Engineer: The target is a nuclear transport factor 2 family protein from Jiangella: MRQPEPVTVPDPATVDGGDPTAVAVAALTAAYSFDTAHDASSADAMDRAQTWLAAPYDSSAYDLDGLRQDVERDWERWSQHQAFASINGIEPHTTDVDTPDTATRAERRFYVRMTPIGRDAWNGPLVEHQWFAFLERASAGDPWRVVGLQTPLAHR

The starting nanobody, numbered sequentially along its chain, is: QVQLQESGGGLVQAGDSLRLSCAASGRISKLYSMGWFRQAPGKEREFVAASVVFSLYADSVKGRFTISRNNAKNTVYLQMNSLKPEDTAVYYCVAATIYVVNSDIQPGNFDYWGQGTQVTVSS

This is the structural model for those sequences.
């Protein structure tokens, strides 16, 4: 049986910037790419996600710094196990009140379930987040960027 | 309630190319990931490639295999170039109702499986 593996961040050259879903999924995949065996701190994952964001990851537009801070609080514990974040996938969520895309604006909703996995027998607790992603581009021919990422439960 | 039908397998020589196809039918509206696993005799099923919002590949096929998807036809393709005898396997089309990521790609992440198509690469 295969063991979970650390998240591999999508190569920006392979992500279709004209697809707002691809951009949002890439940003979240990168933001969860915590790996204490190779990262100096929880900020390294956020730096990897920065490519798809319109503003610095720690701006008020994003709840990403809250996610980073929660992981940073446990960084020493994760490091003792050479732990990394494992996610099963990014689950799309649709509702009756979804806002339709325009040429320059898009909204997406996802669930992400993260489990810290030690490179030993240790596993951390499951954490679940619901993310609201907001994307914009200057015009229909431009690449999308994530202008907002909000999670109502994990950091508030 | 989703059926996956593979085609394009066969016997080829090392260095040849082959293109596999997989068409999905039934309740296909939420197939967010489609891809391929393979199983060689006496081995466990092994991830090959997935088309999600971007392409994911196993290290052993990266640079040689290309996955593509026609959403209008609900069909996924695997272009296999520079085939080697170690690529000999039954290739299974798979589909999932989530956007899979490389972190935890297991057979269990995929809800739907085709019957498989044999690829044999002789030296």
């Amino acid at each position: 049986m295969r063991q979970p593996e650390p998240v591999t961040v999508p190569d920006p050259a392979t992500v279709d910037g004209g697809d707002p879903t691809a951009v949002a999924v890439a940003a979240l995949t990168a933001a969860y790419s915590f790996d204490t065996a190779h990262d100096a701190s929880s900020a390294d994952a956020m730096d990897r996600a920065q490519t798809w964001l319109a503003a610095p990851y720690d701006s008020s537009a994003y709840d990403l710094d809250g996610l980073r801070q929660d992981v940073e609080r446990d960084w020493e514990r994760w490091s003792q196990h050479q732990a990394f974040a494992s996610i099963n996938g990014i689950e799309p969520h649709t509702t009756d009140v979804d806002t339709p895309d325009t040429a320059t604006r898009a909204e997406r909703r996802f669930y992400v379930r993260m489990t810290p996995i030690g490179r030993d027998a240790w596993n951390g607790p499951l954490v679940e987040h619901q993310w609201f992603a907001f994307l914009e581009r200057a015009s229909a021919g431009d690449p999308w960027r994530v202008v907002g990422l909000q999670t109502p439960l994990a950091h508030r | 309630q989703v059926q996956l039908q593979e085609s394009g397998g066969g016997l080829v020589q090392a260095g040849d190319s082959l293109r596999l196809s997989c068409a999905a039918s039934g309740r296909i509206s939420k197939l967010y990931s489609m891809g391929w696993f393979r199983q060689a005799p006496g081995k466990e099923r092994e991830f090959v490639a997935a088309s999600v919002v971007f392409s994911l590949y196993a290290d052993s096929v990266k640079g040689r295999f290309t996955i593509s998807r026609n959403n209008a036809k609900n069909t996924v393709y695997l272009q296999m170039n520079s085939l080697k005898p170690e690529d000999t396997a039954v290739y299974y089309c798979v589909a999932a109702t989530i956007y899979v990521v490389n972190s935890d790609i297991q057979p269990g992440n995929f809800d739907y499986w085709g019957q498989g198509t044999q690829v044999t690469v002789s030296s």

Analyst: All structures and binding changes here are a model's predictions, not measurements.

Engineer: Quick sanity check on the binder substitution F54L: predicted gain, loss, or wash?

Analyst: Loss. F54, in CDR2, rests against the target's P10, V25 and A26, and the leucine variant has no reliable pose. With its neighbours unchanged, the smaller side chain may leave that nonpolar patch poorly covered.

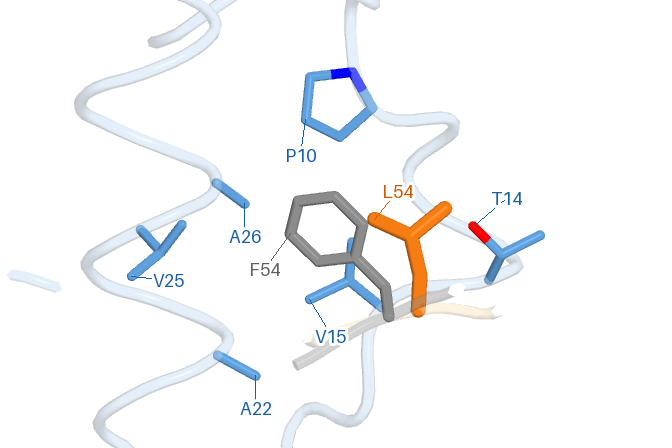
F54L near the target's P10, V25 and A26, with the old side chain gray, the new one orange and target residues blue. Only one of the repeated predictions is pictured each time, with dashes for its possible hydrogen bonds; a bond that most other predictions lack is treated as absent in the text.

Engineer: Characterise the predicted binding outcome of I98R, in CDR3.

Analyst: Essentially unchanged, so we keep isoleucine. Both side chains lie against the target's E91. Arginine could pair with that acid, but no salt bridge appears.

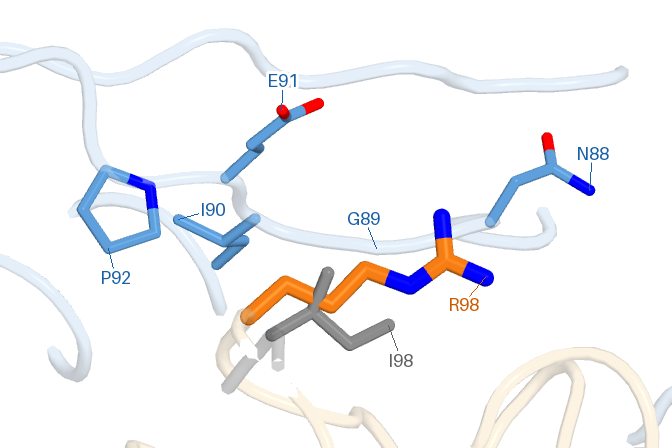
I98R beside the target's I90, E91 and P92.

Engineer: Is V101R expected to strengthen or weaken the complex?

Analyst: Weaken it severely. The binder's V101 touches I87 on a target strand, and arginine yields no dependable placement. A long, charged side chain probably suits this hydrophobic spot badly.

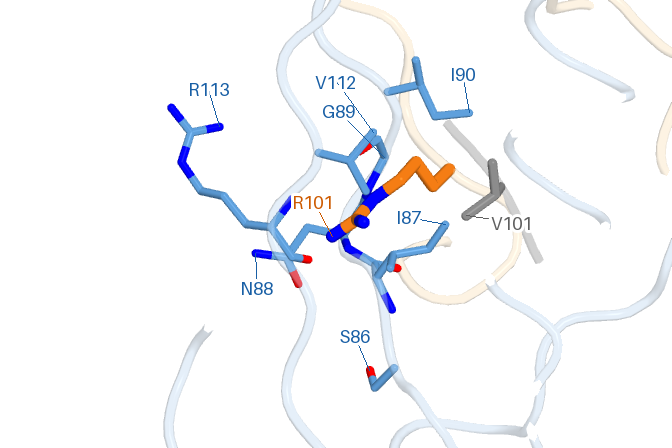
V101R laid onto the earlier design's pose, near the target's I87, N88 and I90.

Engineer: After V53N and Y99A together, is the binder predicted to attach better?

Analyst: No, less well, and its pose is uncertain. V53 meets the target's helix at T21, A22 and V25. The binder's Y99 contacts the target's T21, V25, I90, P92 and F110, with a backbone hydrogen bond to I90. Both substitutions remove hydrophobic surface, so either could be responsible.

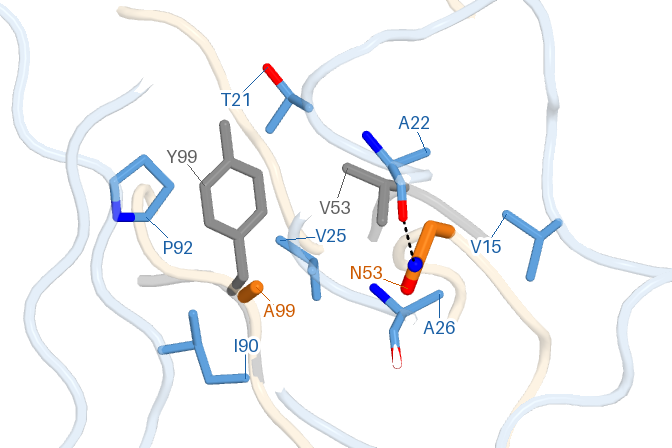
V53N and Y99A among the target's T21, A22, V25, I90 and P92.

Engineer: Pick the word for the Y99F variant's modelled binding: stronger or weaker?

Analyst: Weaker, with no trustworthy pose. Only the hydroxyl goes, and tyrosine's hydrogen bond to the target's I90 uses the backbone, so the contacts don't explain this loss.

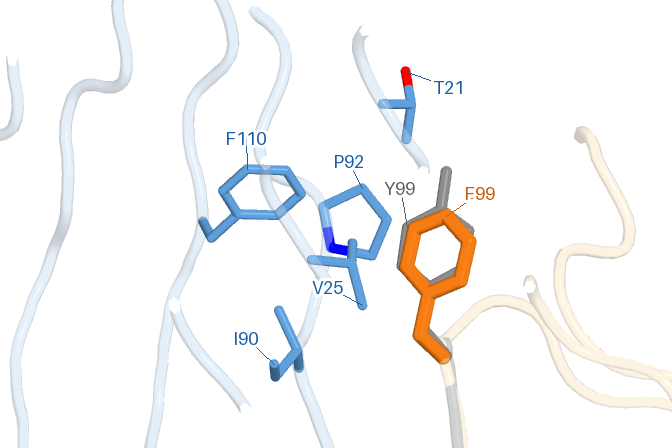
Y99F near the target's V25, I90, P92 and F110.

Engineer: How's predicted binding affected by N102I with S103N?

Analyst: It isn't, really, and neither is kept. N102 hydrogen-bonds to the target's P6 and T8, while isoleucine moves over to I87 and N88. S103 bonds to the target's E5 and I87 backbones, while asparagine bonds to E5 and T8. The binder's D104 gains a salt bridge to target R2, but its V101 leaves I87. These exchanges seem to cancel.

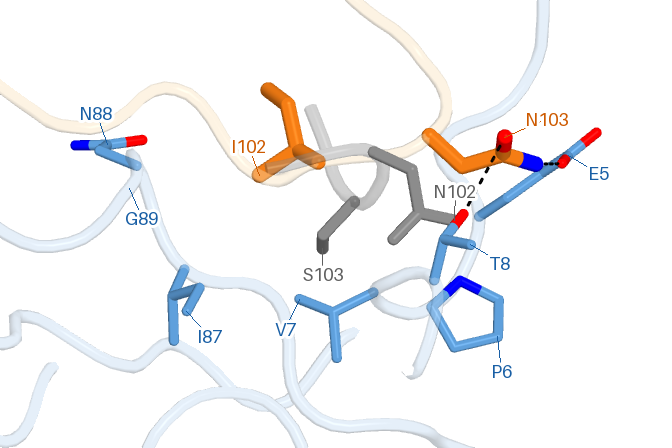
N102I and S103N near the target's E5, T8, I87 and N88.

Engineer: Quick check on V53F: computed gain, loss, or wash?

Analyst: Loss. Valine sits against the target's T21, A22 and V25, whereas phenylalanine leaves the pose unresolved. Its ring may be too bulky between that helix and the binder's F54.

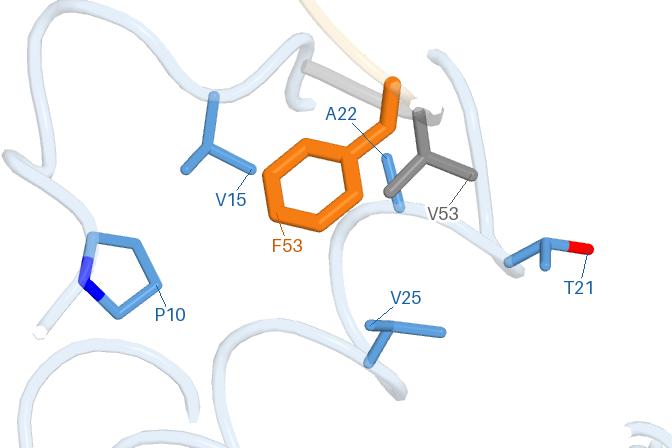
V53F facing the target's T21, A22 and V25.

Engineer: Characterise the expected outcome of Q106N, further along CDR3.

Analyst: Improved binding, making this the current lead. Like glutamine, asparagine touches the target's R2 and hydrogen-bonds to its backbone. The binder's S103 gains a hydrogen bond to target S86, and its D104 now meets target N88. The shorter amide may let the loop settle closer.

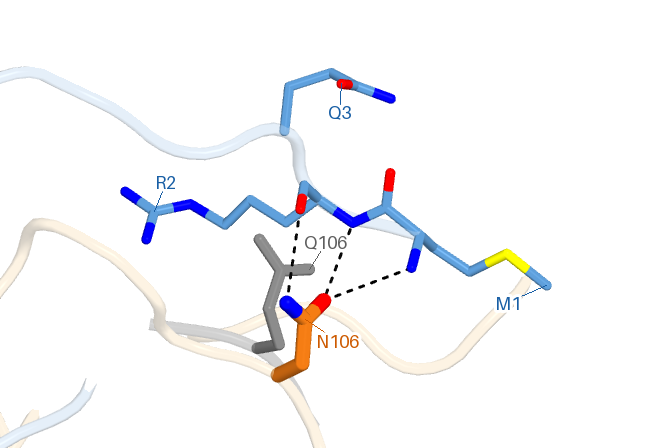
Q106N beside the target's M1, R2 and Q3.

Engineer: Does N102W strengthen or weaken the modelled complex?

Analyst: Weakens it sharply. In the current lead, N102 nestles against the target's V7 and T8, hydrogen-bonding to R2, P6 and T8. Tryptophan gives no credible pose, probably because it crowds this N-terminal stretch.

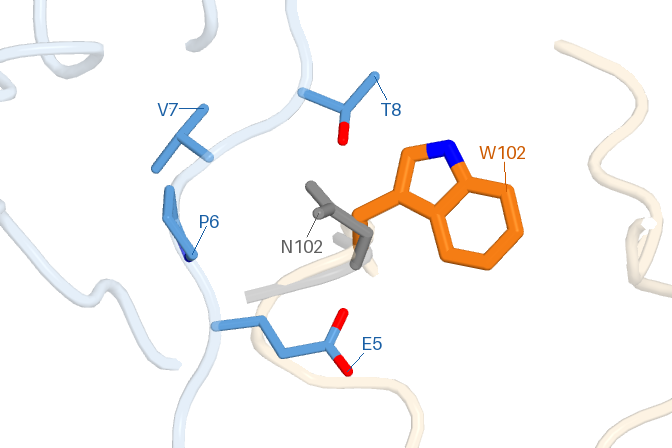
N102W near the target's P6, V7 and T8.

Engineer: With T97S and N106T, is the binder expected to attach better?

Analyst: No, far less well, and it can't be placed reliably. T97, in CDR3, only grazes the target's P92, while N106 bonds to the target's R2 backbone. Threonine may not reproduce that bond, but the substitutions' effects can't be separated.

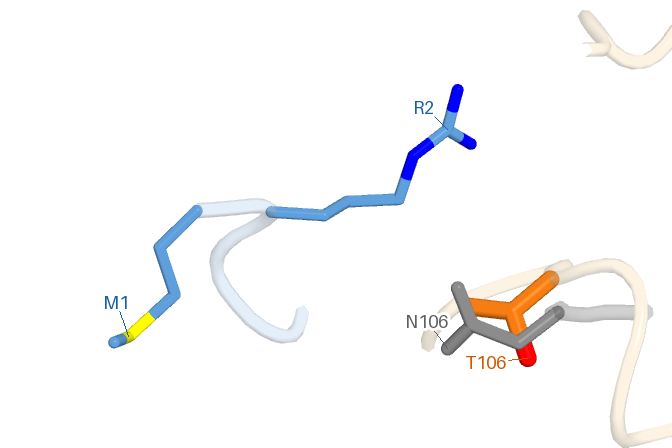
N106T beside the target's M1 and R2.

Engineer: Y99F with S103T: stronger or weaker predicted binding?

Analyst: Much weaker, with the pose in doubt. Y99F already hurt the starting design. The binder's S103 fits among the target's E5, V7, S86 and I87, where threonine's extra methyl might intrude, though this trial doesn't isolate that.

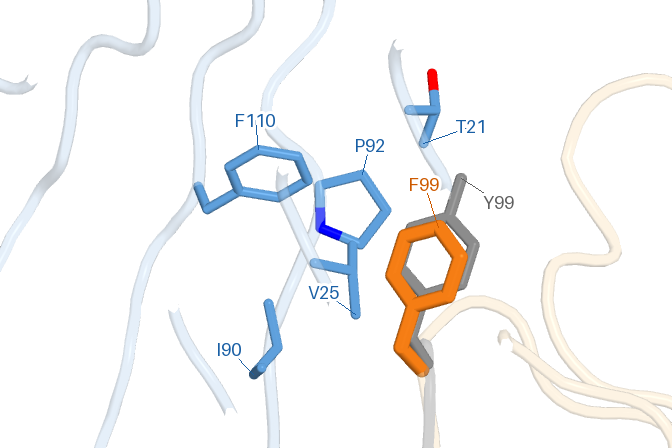
Y99F among the target's T21, V25, I90 and P92.

Engineer: How's computed binding affected by D104N?

Analyst: Very positively, and it becomes the current lead. Both residues lie against the target's N88. The binder's framework F47 now reaches target R2. Its S103 packs against target S86 and bonds to it through the backbone, giving up its earlier S86 bond and a bond to E5. A neutral amide may suit this acidic target better than a negative charge.

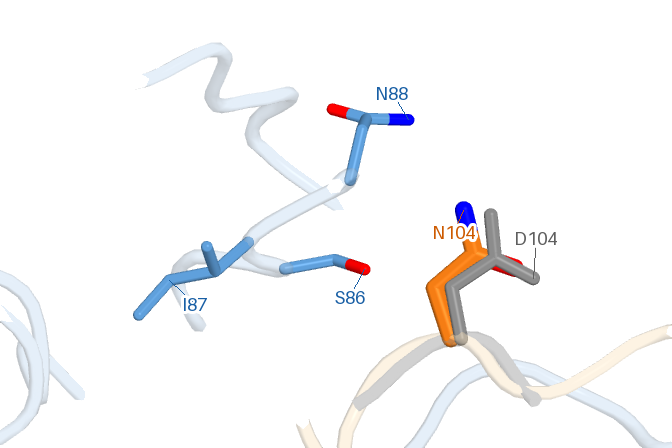
D104N beside the target's S86, I87 and N88.

Engineer: Sanity check on N104A: predicted gain, loss, or wash?

Analyst: A large loss. Alanine touches the target's E5 instead of N88. The binder's V53 picks up target T21, but its F47 and N102 lose contacts with R2, and its S103 loses the backbone pairing with E5. Neutrality alone seems insufficient, and the amide may help position the loop.

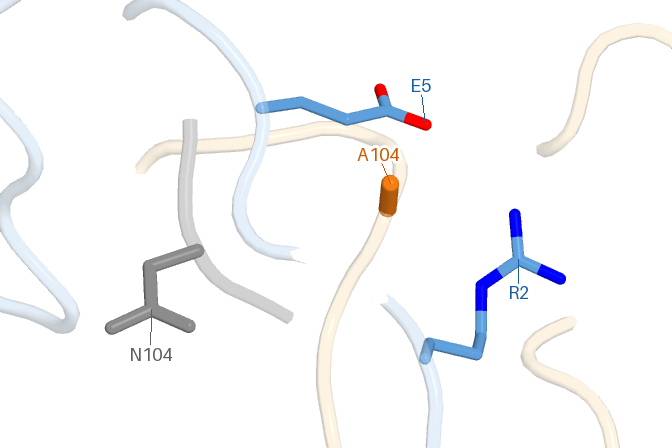
N104A near the target's R2 and E5, with the old binder laid onto the new pose.

Engineer: Characterise the modelled outcome of V53I with F54S.

Analyst: Improved binding, so both enter the current lead. V53 touches the target's A22 and V25, and isoleucine adds P10 and A26. F54 covers the target's P10, V15, V25 and A26, while serine merely brushes P10 and T14. The binder's V101 gains target V7, and its Y99 loses F110. Isoleucine seems to take over part of the ring's job, but neither substitution can be credited alone.

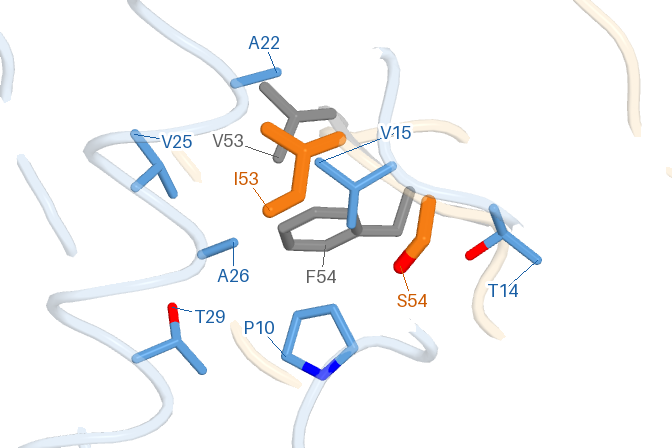
V53I and F54S near the target's P10, A22, V25 and A26.

Engineer: Is N102R predicted to strengthen or weaken the complex?

Analyst: Weaken it greatly. Asparagine's hydrogen bonds to the target's R2, P6 and T8 give way to an uncertain pose. As with tryptophan, size is a plausible cause, since the more compact isoleucine was tolerated alongside S103N.

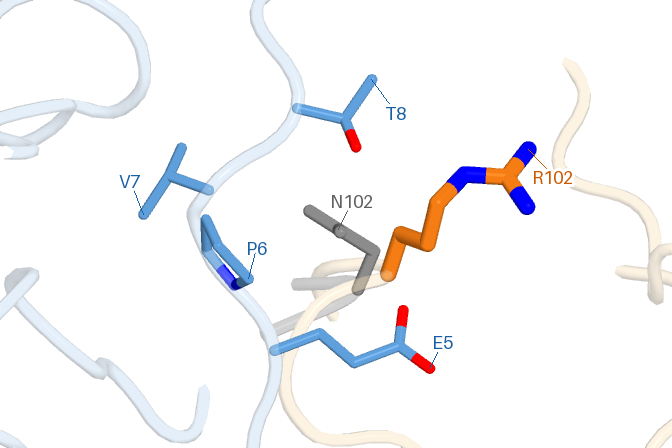
N102R near the target's E5, P6, V7 and T8.

Engineer: Which design is best overall?

Analyst: The one carrying V53I, F54S, D104N and Q106N, with a confidently modelled interface and far better predicted binding than the start: QVQLQESGGGLVQAGDSLRLSCAASGRISKLYSMGWFRQAPGKEREFVAASVISSLYADSVKGRFTISRNNAKNTVYLQMNSLKPEDTAVYYCVAATIYVVNSNINPGNFDYWGQGTQVTVSS

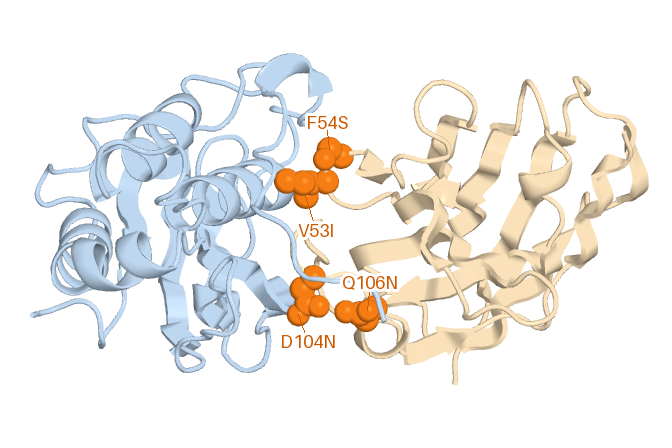
The final complex, target pale blue and binder pale orange, with side chains that differ from the start as orange spheres.

Engineer: What does this target want from a binder?

Analyst: The predictions favor hydrophobic cover on its helix around A22, V25 and A26, supplied by binder I53 paired with a small S54. They favor tyrosine at binder position 99, spanning the target's V25 and P92 and pairing backbones with I90, and a nonpolar V101 against its V7, I87 and I90.

Between the target's N-terminal stretch and its S86 to N88 strand, they favor compact, neutral, polar binder residues: N102, S103, N104 and N106. Binder position 98 tolerates arginine, without benefit. They disfavor arginine at 101, large side chains at 102, aspartate or alanine at 104, phenylalanine at 53 or 99, and F54L on its own.